The target surface covered by this antibody Fv is a patch of beta strands and their connecting loops, mixing hydrophobic side chains with arginines, serines and glycines. It belongs to a TIGR03067 domain-containing protein from Brevundimonas. All structures and binding outcomes here are in silico predictions, not measurements.

Target: MFASIIASVALALATPPNFQDASRDISAKHEQAPLAGRWTGVMGLGDTEHPINLWFDPDERAGRFQIIGLTSDRNPIQSVTRRGDIVTFTLPSNPVHEFRGTINGARLTGTVRIGGSSNRFSVQRVR

Starting Fv: VH: QVQLQQSGAELSKPGASVKMSCKASGYTSDDLDIHWIKQRPGQGLEWIGYIESEFDEIEYNQNFKDKATLTADKSSSTAYMELSSLTSEDSAVYYCARDNYLYQYWGQGTTLTVSS VL: DIQLTQSPSSLAVSAGDNVTMSCKSSQSLLHSFFNKYLLAWYQQKPGQSPKLLIYWASTRYSGVPDRFTGSGSGTDFTLTISRVQVEDLAIYYCHQTFNGHTFGGGTKLEIK

Backbone model:
């Protein structure tokens, strides 16, 4: 969609000029930052941190997960749910890895529970 | 640095209730993920439950569901545990511990004595 | 519920000895994705809070001396302390987080 907000010619260095209407203002407030695509960052693993990749499919119901250097990139993500800015998803494992995070723009941060213990994770959209 | 500071020793009578606290400091996040553990004199460790303030999760050991009530105040970084209908079996040291992949940080413990 | 049985309940040794203590689980603690056992060991010195020593059965927590060694597979786990020092006087607890939370009954280590 071309957004034709009146461009601030001199200093529109922050964002491109686009235009919107009233329903778009409401949609921007409730329009959830996209989940689909690739995310990269870190996850706690024991008392260390490891780099990770996350991919969410275009329908945002499934995806893939990788611990870079430790696993392949073919580990499925399942049970993706989203309520507002809160995203929950799991790996098919026993006990289940449960990720619960808050999406804020291009960042997704939260906890991963592994049985009775948890670590933090923080990823940023690649694109 | 990271610290968990628990409230002081409690002396209570059977049938009463007591509320103890666990204040977290030295963290860069306001969020709490606090577990509570009981240790009776000369005995081992028993998990009571946890409370987590980022997503408002609480879980209890079944043995404590009618004994303990966990709450938290995110603005003061403090978790609370209330024990009700006290008996001599509740005399113990109670620890809080932060879940940062297992219990890497523990409070100093709160001693509860329930005298008959 | 998962039961953890520690043995012996206590032991006494001289400084410099090697010691071994056992933790047995009523069921496997193996996490299917990481291929790691969700079993930890804690040390509780007299008058102190417990401290994490070992997780995933054999991984030392940061700063733990290498004389503490965790091992085991299946349902049988072992903590070994080589060249025991006087400051190792403590009760040692195993802890599982595979399903719920269970602590073993503890093994008390005394130094003669």
């Amino acid at each position: 969609m071309f957004a034709s907000i009146i461009a601030s010619v001199a200093l529109a260095l922050a964002t491109p000029p686009n235009f919107q209407d009233a329903s778009r203002d409401i949609s921007a407030k409730h329009e959830q930052a996209p989940l689909a695509g690739r995310w990269t960052g870190v996850m706690g693993l024991g008392d260390t941190e490891h780099p990770i990749n996350l991919w969410f499919d275009p329908d945002e119901r499934a995806g893939r997960f990788q611990i870079i250097g430790l696993t392949s990139d073919r580990n499925p993500i399942q049970s993706v749910t989203r309520r507002g800015d809160i995203v929950t998803f799991t790996l098919p494992s026993n006990p289940v890895h449960e990720f619960r995070g808050t999406i804020n723009g291009a960042r997704l941060t939260g906890t991963v529970r592994i049985g009775g213990s948890s670590n933090r994770f923080s990823v940023q959209r690649v694109r | 640095q990271v610290q968990l500071q628990q409230s002081g020793a409690e002396l209570s009578k059977p049938g009463a209730s007591v509320k103890m606290s666990c204040k977290a400091s030295g963290y860069t996040s306001d969020d709490l993920d606090i577990h509570w553990i009981k240790q009776r004199p000369g005995q081992g460790l028993e998990w009571i439950g946890y409370i987590e303030s980022e997503f408002d999760e609480i879980e209890y050991n079944q043995n404590f569901k009618d004994k303990a009530t966990l709450t938290a105040d995110k603005s003061s970084s403090t978790a609370y545990m209330e024990l009700s209908s006290l008996t001599s079996e509740d005399s113990a040291v109670y620890y809080c511990a932060r879940d940062n992949y297992l219990y890497q940080y523990w409070g100093q413990g709160t001693t509860l004595t329930v005298s008959s | 519920d998962i039961q953890l049985t520690q043995s012996p309940s206590s032991l006494a040794v001289s400084a410099g000895d090697n010691v071994t203590m056992s933790c047995k689980s009523s069921q496997s603690l193996l996490h299917s994705f990481f291929n790691k056992y969700l079993l930890a060991w804690y040390q509780q010195k007299p008058g102190q809070s417990p401290k994490l020593l070992i997780y995933w059965a054999s991984t030392r927590y940061s700063g733990v001396p290498d004389r503490f060694t965790g091992s085991g597979s299946g349902t049988d786990f072992t903590l070994t302390i080589s060249r025991v020092q006087v400051e190792d006087l403590a009760i040692y607890y195993c802890h599982q987080t595979f399903n719920g939370h269970t602590f073993g009954g503890g093994t008390k280590l005394e130094i003669k």

H: and L: mark the binder's heavy and light chains, and target residues have no prefix. Numbering runs sequentially along each chain rather than following an antibody scheme. The starting Fv is the running best until a trial improves on it.

What happens with L:Phe34Ser in CDR-L1 and L:Tyr61Phe in CDR-L2?

Result: The pair ranks worse and is dropped. L:Phe34 lies against Leu45, Ile67, His97 and Ile114, a largely hydrophobic cluster, whereas the small, polar serine only grazes Leu45. Position L:61 also loses its contact with Asp47. The vacated cluster looks the likelier cost, though this trial cannot separate the two.

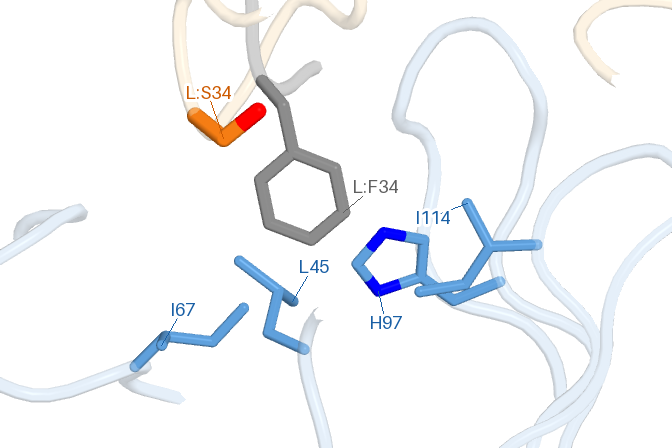
L:Phe34Ser beside Leu45, Ile67, His97 and Ile114, with the old side chain gray, the new one orange and target residues blue. Here and below, any dashes link polar atoms that lie close in one sampled model; the discussion ignores those that don't recur across predictions.

How do H:Asp99Thr in CDR-H3 and L:Phe98Tyr in CDR-L3 fare together?

Result: This variant scores far below the running best. H:Asp99 rests against Ser117 and hydrogen bonds to the backbone and side chain of Ser118, while threonine makes no lasting contact. L:Tyr98 meets Asn94 and Pro95 just as phenylalanine does, so suspicion falls on the missing carboxylate.

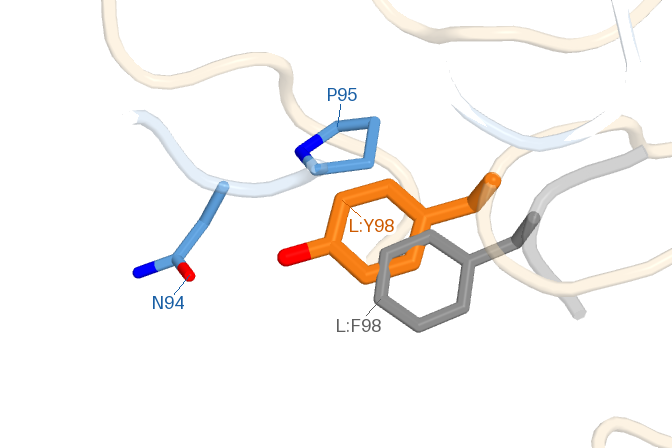
L:Phe98Tyr next to Asn94 and Pro95.

What does H:Tyr101Leu do in the middle of CDR-H3?

Result: It is predicted to boost binding and becomes the running best. Tyrosine touches Gly46, Ser117 and Asn119. Leucine gives up Gly46 but reaches Leu45 and Ile114, keeps the backbone hydrogen bond to Ser118 and adds one to Ser117. Next door, H:Asn100 gains a backbone bond to Gly46. A compact, branched hydrocarbon seems to fit this nonpolar spot better than a long aromatic side chain.

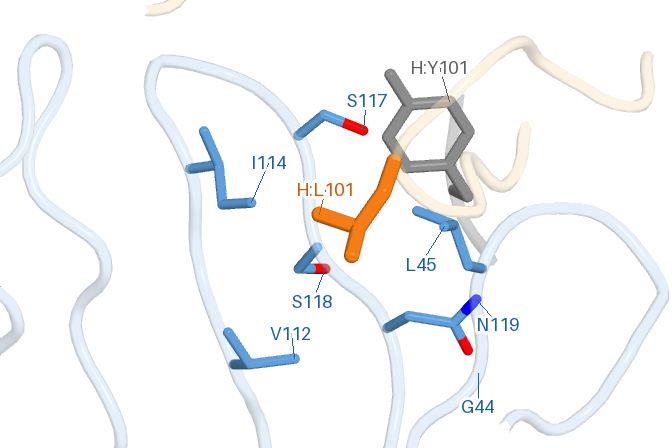
H:Tyr101Leu among Leu45, Ile114, Ser117, Ser118 and Asn119.

What comes of combining H:Asp31Gly in CDR-H1 with L:Ser32Thr in CDR-L1?

Result: The combination is superior by the score, and both replacements carry forward. Glycine gives up a salt bridge to Arg120, and threonine keeps serine's hydrogen bonds to the Asn94 backbone. Elsewhere, H:Asn100 gains a backbone bond to Ser118 and loses a bond to Asp47. These contacts do not clearly explain the gain, and neither replacement can claim it alone.

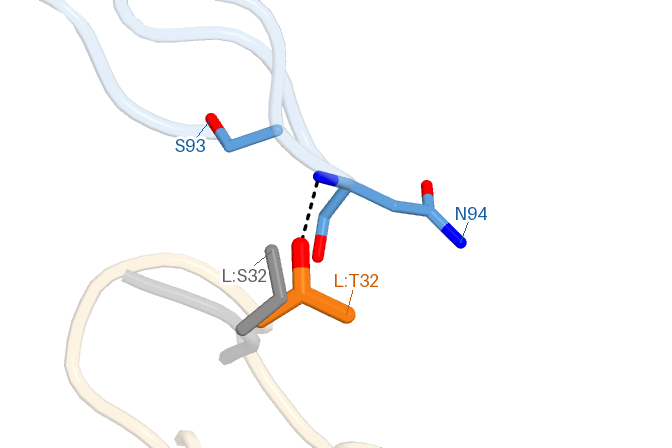
L:Ser32Thr beside Ser93 and Asn94.

What is the effect of L:Tyr61Phe by itself?

Result: It ranks about level, so the running best stands. In this design the tyrosine hydrogen bonds to Asp47, and phenylalanine, lacking the hydroxyl, only brushes it. That bond appears dispensable. This also points to L:Phe34Ser as the trouble in the first trial, although the background has since changed.

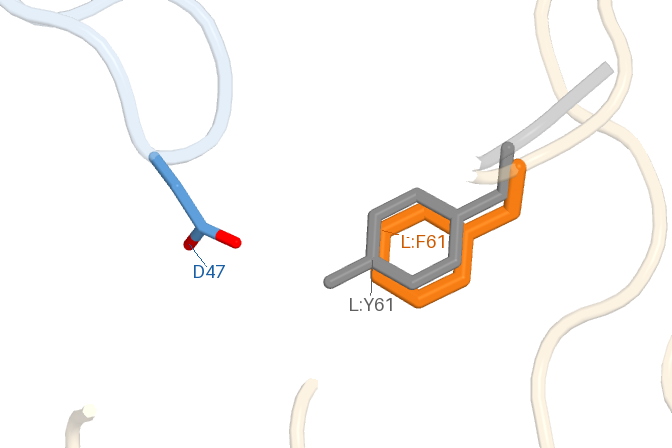
L:Tyr61Phe near Asp47.

How does the interface respond to H:Leu101Glu?

Result: The replacement is predicted to diminish binding, and leucine stays. Glutamate hydrogen bonds to Asn119 and the Gly46 backbone and still reaches Ile114, but it loses Leu45 and Ser117. H:Asn100 also loses its backbone bonds to Gly46 and Ser118. The new polar contacts probably cannot repay the cost of placing a charge among hydrophobic groups. Of the three residues tried here, only leucine engages both Leu45 and Ile114.

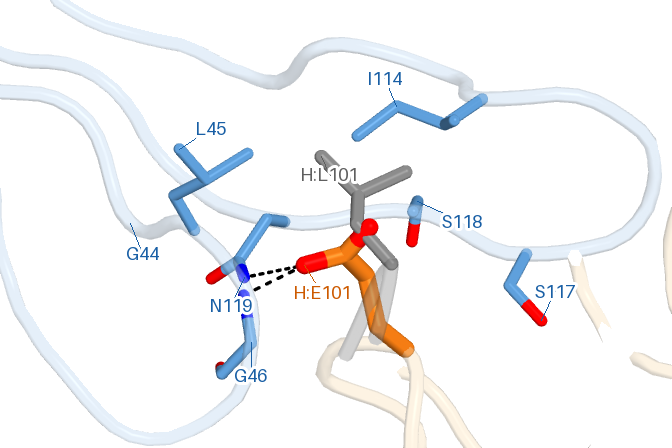
H:Leu101Glu among Leu45, Gly46, Ile114, Ser117, Ser118 and Asn119.

Where do H:Asn100Asp in CDR-H3 and L:Phe33Asn in CDR-L1 leave the design?

Result: It ranks far worse, and neither is kept. H:Asn100 uses its backbone to bond with Gly46, Ser118 and Asn119, while aspartate merely skims the last two. L:Phe33 nestles among Phe65, Thr71, Asn75, Leu91 and His97, but asparagine is left with Ser93 alone. Both loops lose their hold, so either replacement could account for much of the drop.

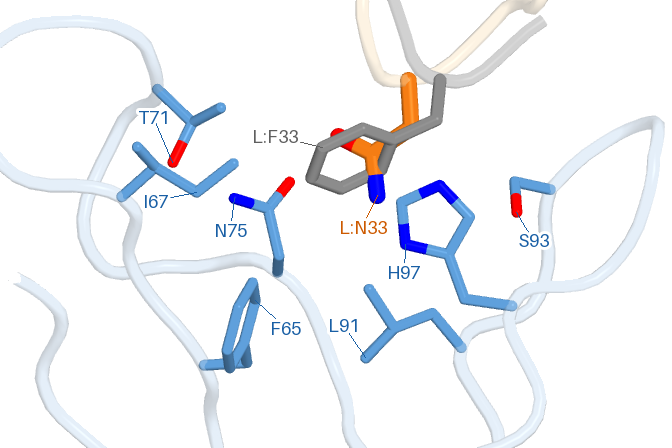
L:Phe33Asn with Phe65, Thr71, Asn75, Leu91, Ser93 and His97.

And what about L:Phe33Leu?

Result: This design is inferior by the score, so phenylalanine remains. Leucine retains Phe65, Thr71 and His97 and picks up Ser93, but it no longer reaches Asn75 or Leu91. Some CDR-H3 contacts fade as well. Hydrophobicity alone seems insufficient here: the broad aromatic ring spans a site that neither leucine nor asparagine fills.

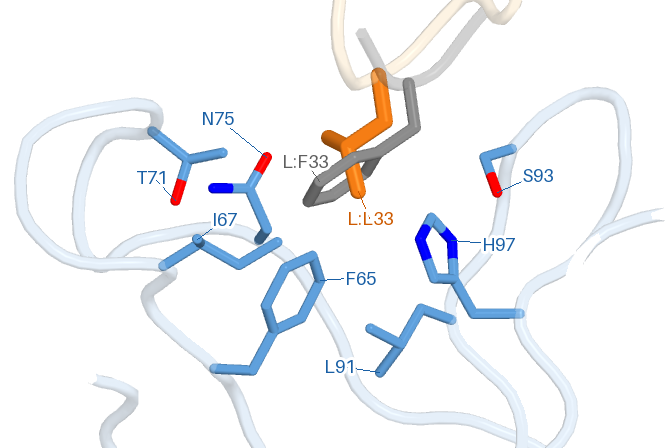
L:Phe33Leu with Phe65, Thr71, Asn75, Leu91, Ser93 and His97.

What follows from L:His31Asp, also in CDR-L1?

Result: It scores above the running best and takes its place. Histidine touches Pro95, His97 and Ile114, and hydrogen bonds to His97 and the Pro95 backbone. Aspartate keeps just the Pro95 contact and the His97 bond. A carboxylate may be a better partner for the target's histidine, but that is conjecture, since the contacts thin out and give no direct explanation.

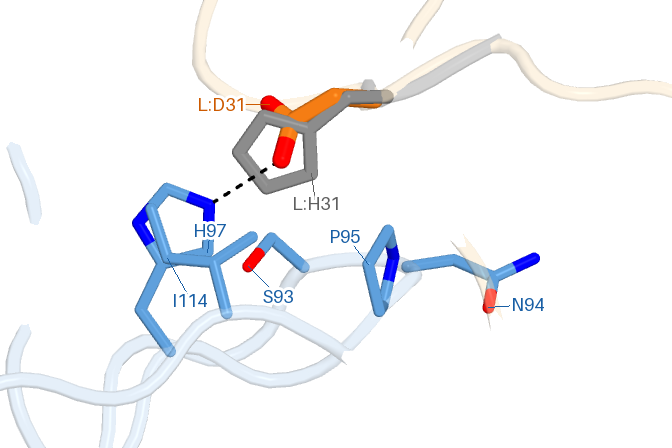
L:His31Asp beside Asn94, Pro95, His97 and Ile114.

How does H:Glu54Asp in CDR-H2 perform alongside L:Phe98Tyr?

Result: The ranking is essentially unchanged, and the pair is not adopted. The shorter aspartate loses glutamate's salt bridge to Arg120 and only grazes Thr111, while L:Tyr98 again preserves the contacts with Asn94 and Pro95. Unless the effects cancel, both replacements are tolerated, which adds to the case against H:Asp99Thr in the second trial.

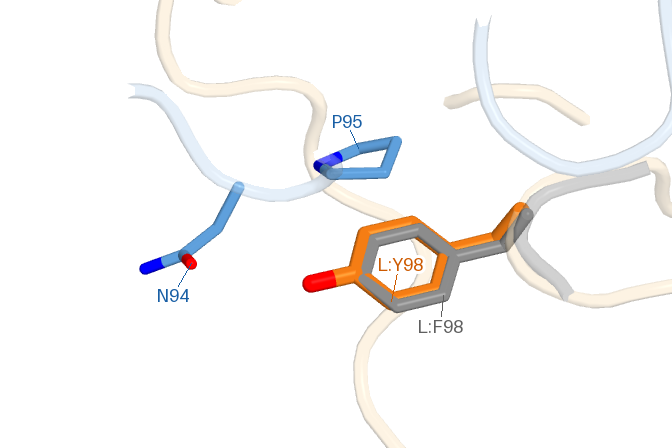
L:Phe98Tyr against Asn94 and Pro95.

What happens when CDR-H3 receives H:Leu102Asp and H:Tyr103Asp?

Result: The variant scores below the running best and is set aside. H:Leu102 covers Leu45 and Gly46, and H:Tyr103 lies along Gly46 and Asp47, hydrogen bonding to the latter. H:Asp102 makes only glancing contacts and H:Asp103 no persistent ones, while H:Asp99 loses Ser117. Lost packing and repulsion from Asp47 are both plausible causes, and the share of each replacement is unknown.

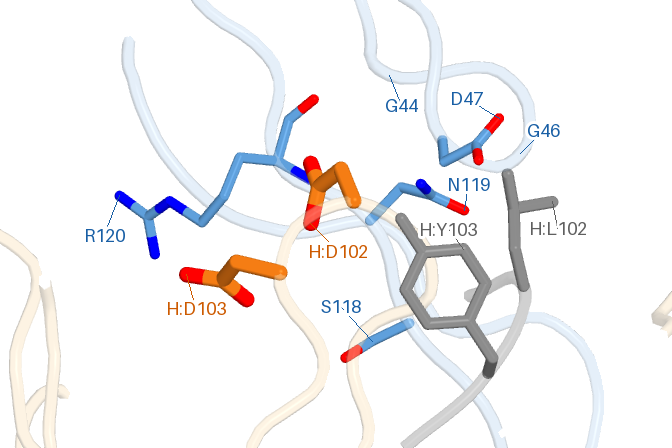
H:Leu102Asp and H:Tyr103Asp near Gly46, Asp47, Asn119 and Arg120, with the old binder laid onto the new pose.

What do H:Ser29Asn in CDR-H1 and H:Tyr50Phe in CDR-H2 change?

Result: They score on a par with the running best, which stays. H:Ser29 has no stable target contact, and asparagine only brushes Arg120. At H:50, tyrosine's packing against Arg113 fades to a light touch with phenylalanine. Neither the serine nor the tyrosine hydroxyl appears essential.

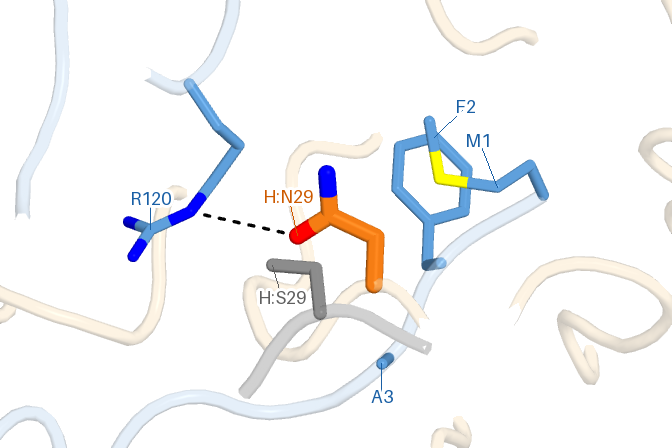
H:Ser29Asn with Arg120 and the target's Met1, Phe2 and Ala3.

How does L:Leu38Val in CDR-L1 turn out?

Result: Valine ranks worse and is not carried forward. Leucine leans on Pro95, which the shorter side chain no longer reliably reaches. The heavy chain's contacts shift too: new salt bridges form to Arg120, but hydrogen bonds to Ser117, Ser118 and Gly46 disappear. Leucine's length may help set how the whole Fv sits.

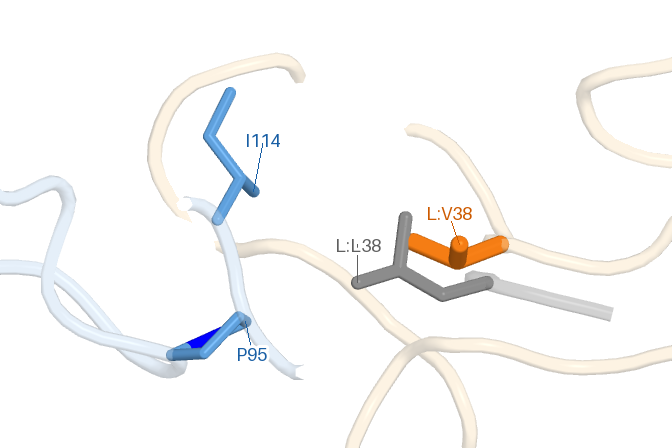
L:Leu38Val near Pro95 and Ile114.

What is the outcome of H:Phe55Ser in CDR-H2?

Result: It makes little difference to the ranking, and the running best is retained. The phenylalanine lies over Arg100, Gly101 and Thr111. Serine loses all of these, and the salt bridge from H:Glu54 to Arg120 goes too. Unlike the ring at L:33, this one seems to contribute little despite its contacts.

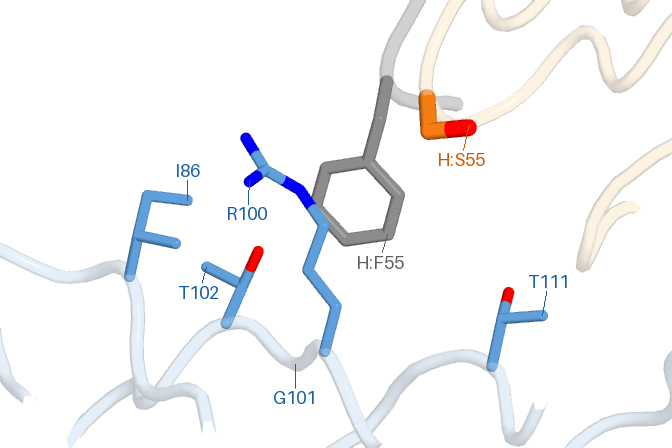
H:Phe55Ser beside Ile86, Arg100, Gly101, Thr102 and Thr111.

The best design overall carries H:Asp31Gly, H:Tyr101Leu, L:His31Asp and L:Ser32Thr. It ranks far better than the starting Fv, and its interface is predicted with confidence.

Final Fv: VH: QVQLQQSGAELSKPGASVKMSCKASGYTSDGLDIHWIKQRPGQGLEWIGYIESEFDEIEYNQNFKDKATLTADKSSSTAYMELSSLTSEDSAVYYCARDNLLYQYWGQGTTLTVSS VL: DIQLTQSPSSLAVSAGDNVTMSCKSSQSLLDTFFNKYLLAWYQQKPGQSPKLLIYWASTRYSGVPDRFTGSGSGTDFTLTISRVQVEDLAIYYCHQTFNGHTFGGGTKLEIK

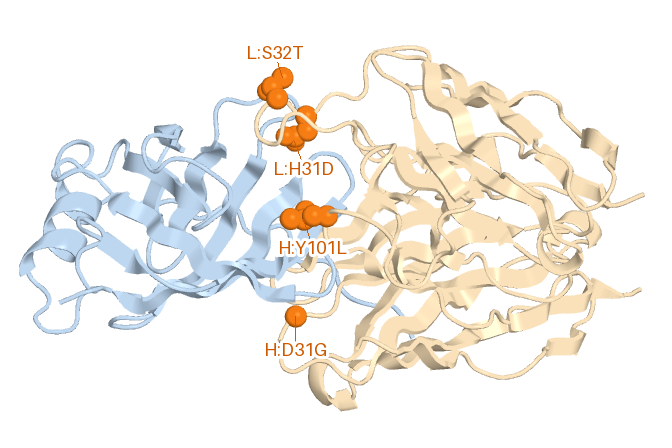
The final complex, with the target pale blue, the binder pale orange and side chains that differ from the start as orange spheres.

For this target, the predictions favor an interface carried by CDR-L1 and CDR-H3. In CDR-L1, that means an aromatic ring at L:33 spanning Phe65 and Leu91, leucine's reach at L:38 toward Pro95, and aspartate at L:31 beside His97. In CDR-H3, it means a branched hydrophobic residue at H:101 against Leu45 and Ile114. Evidence from paired replacements also supports a large hydrophobic side chain at L:34, aspartate at H:99 for Ser117 and Ser118, and keeping H:Asn100, H:Leu102 and H:Tyr103. H:Gly31 and L:Thr32 are favored as a pair.

The tested CDR-H2 positions, the hydroxyl at L:61 and the choice of phenylalanine or tyrosine at L:98 appear more forgiving, and salt bridges to Arg120 seem to add little. The changes to avoid, by these predictions, are shrinking the hydrophobic side chains of CDR-L1, removing the carboxylate at H:99, and bringing negative charge into H:100 through H:103, near the target's Leu45, Gly46 and Asp47.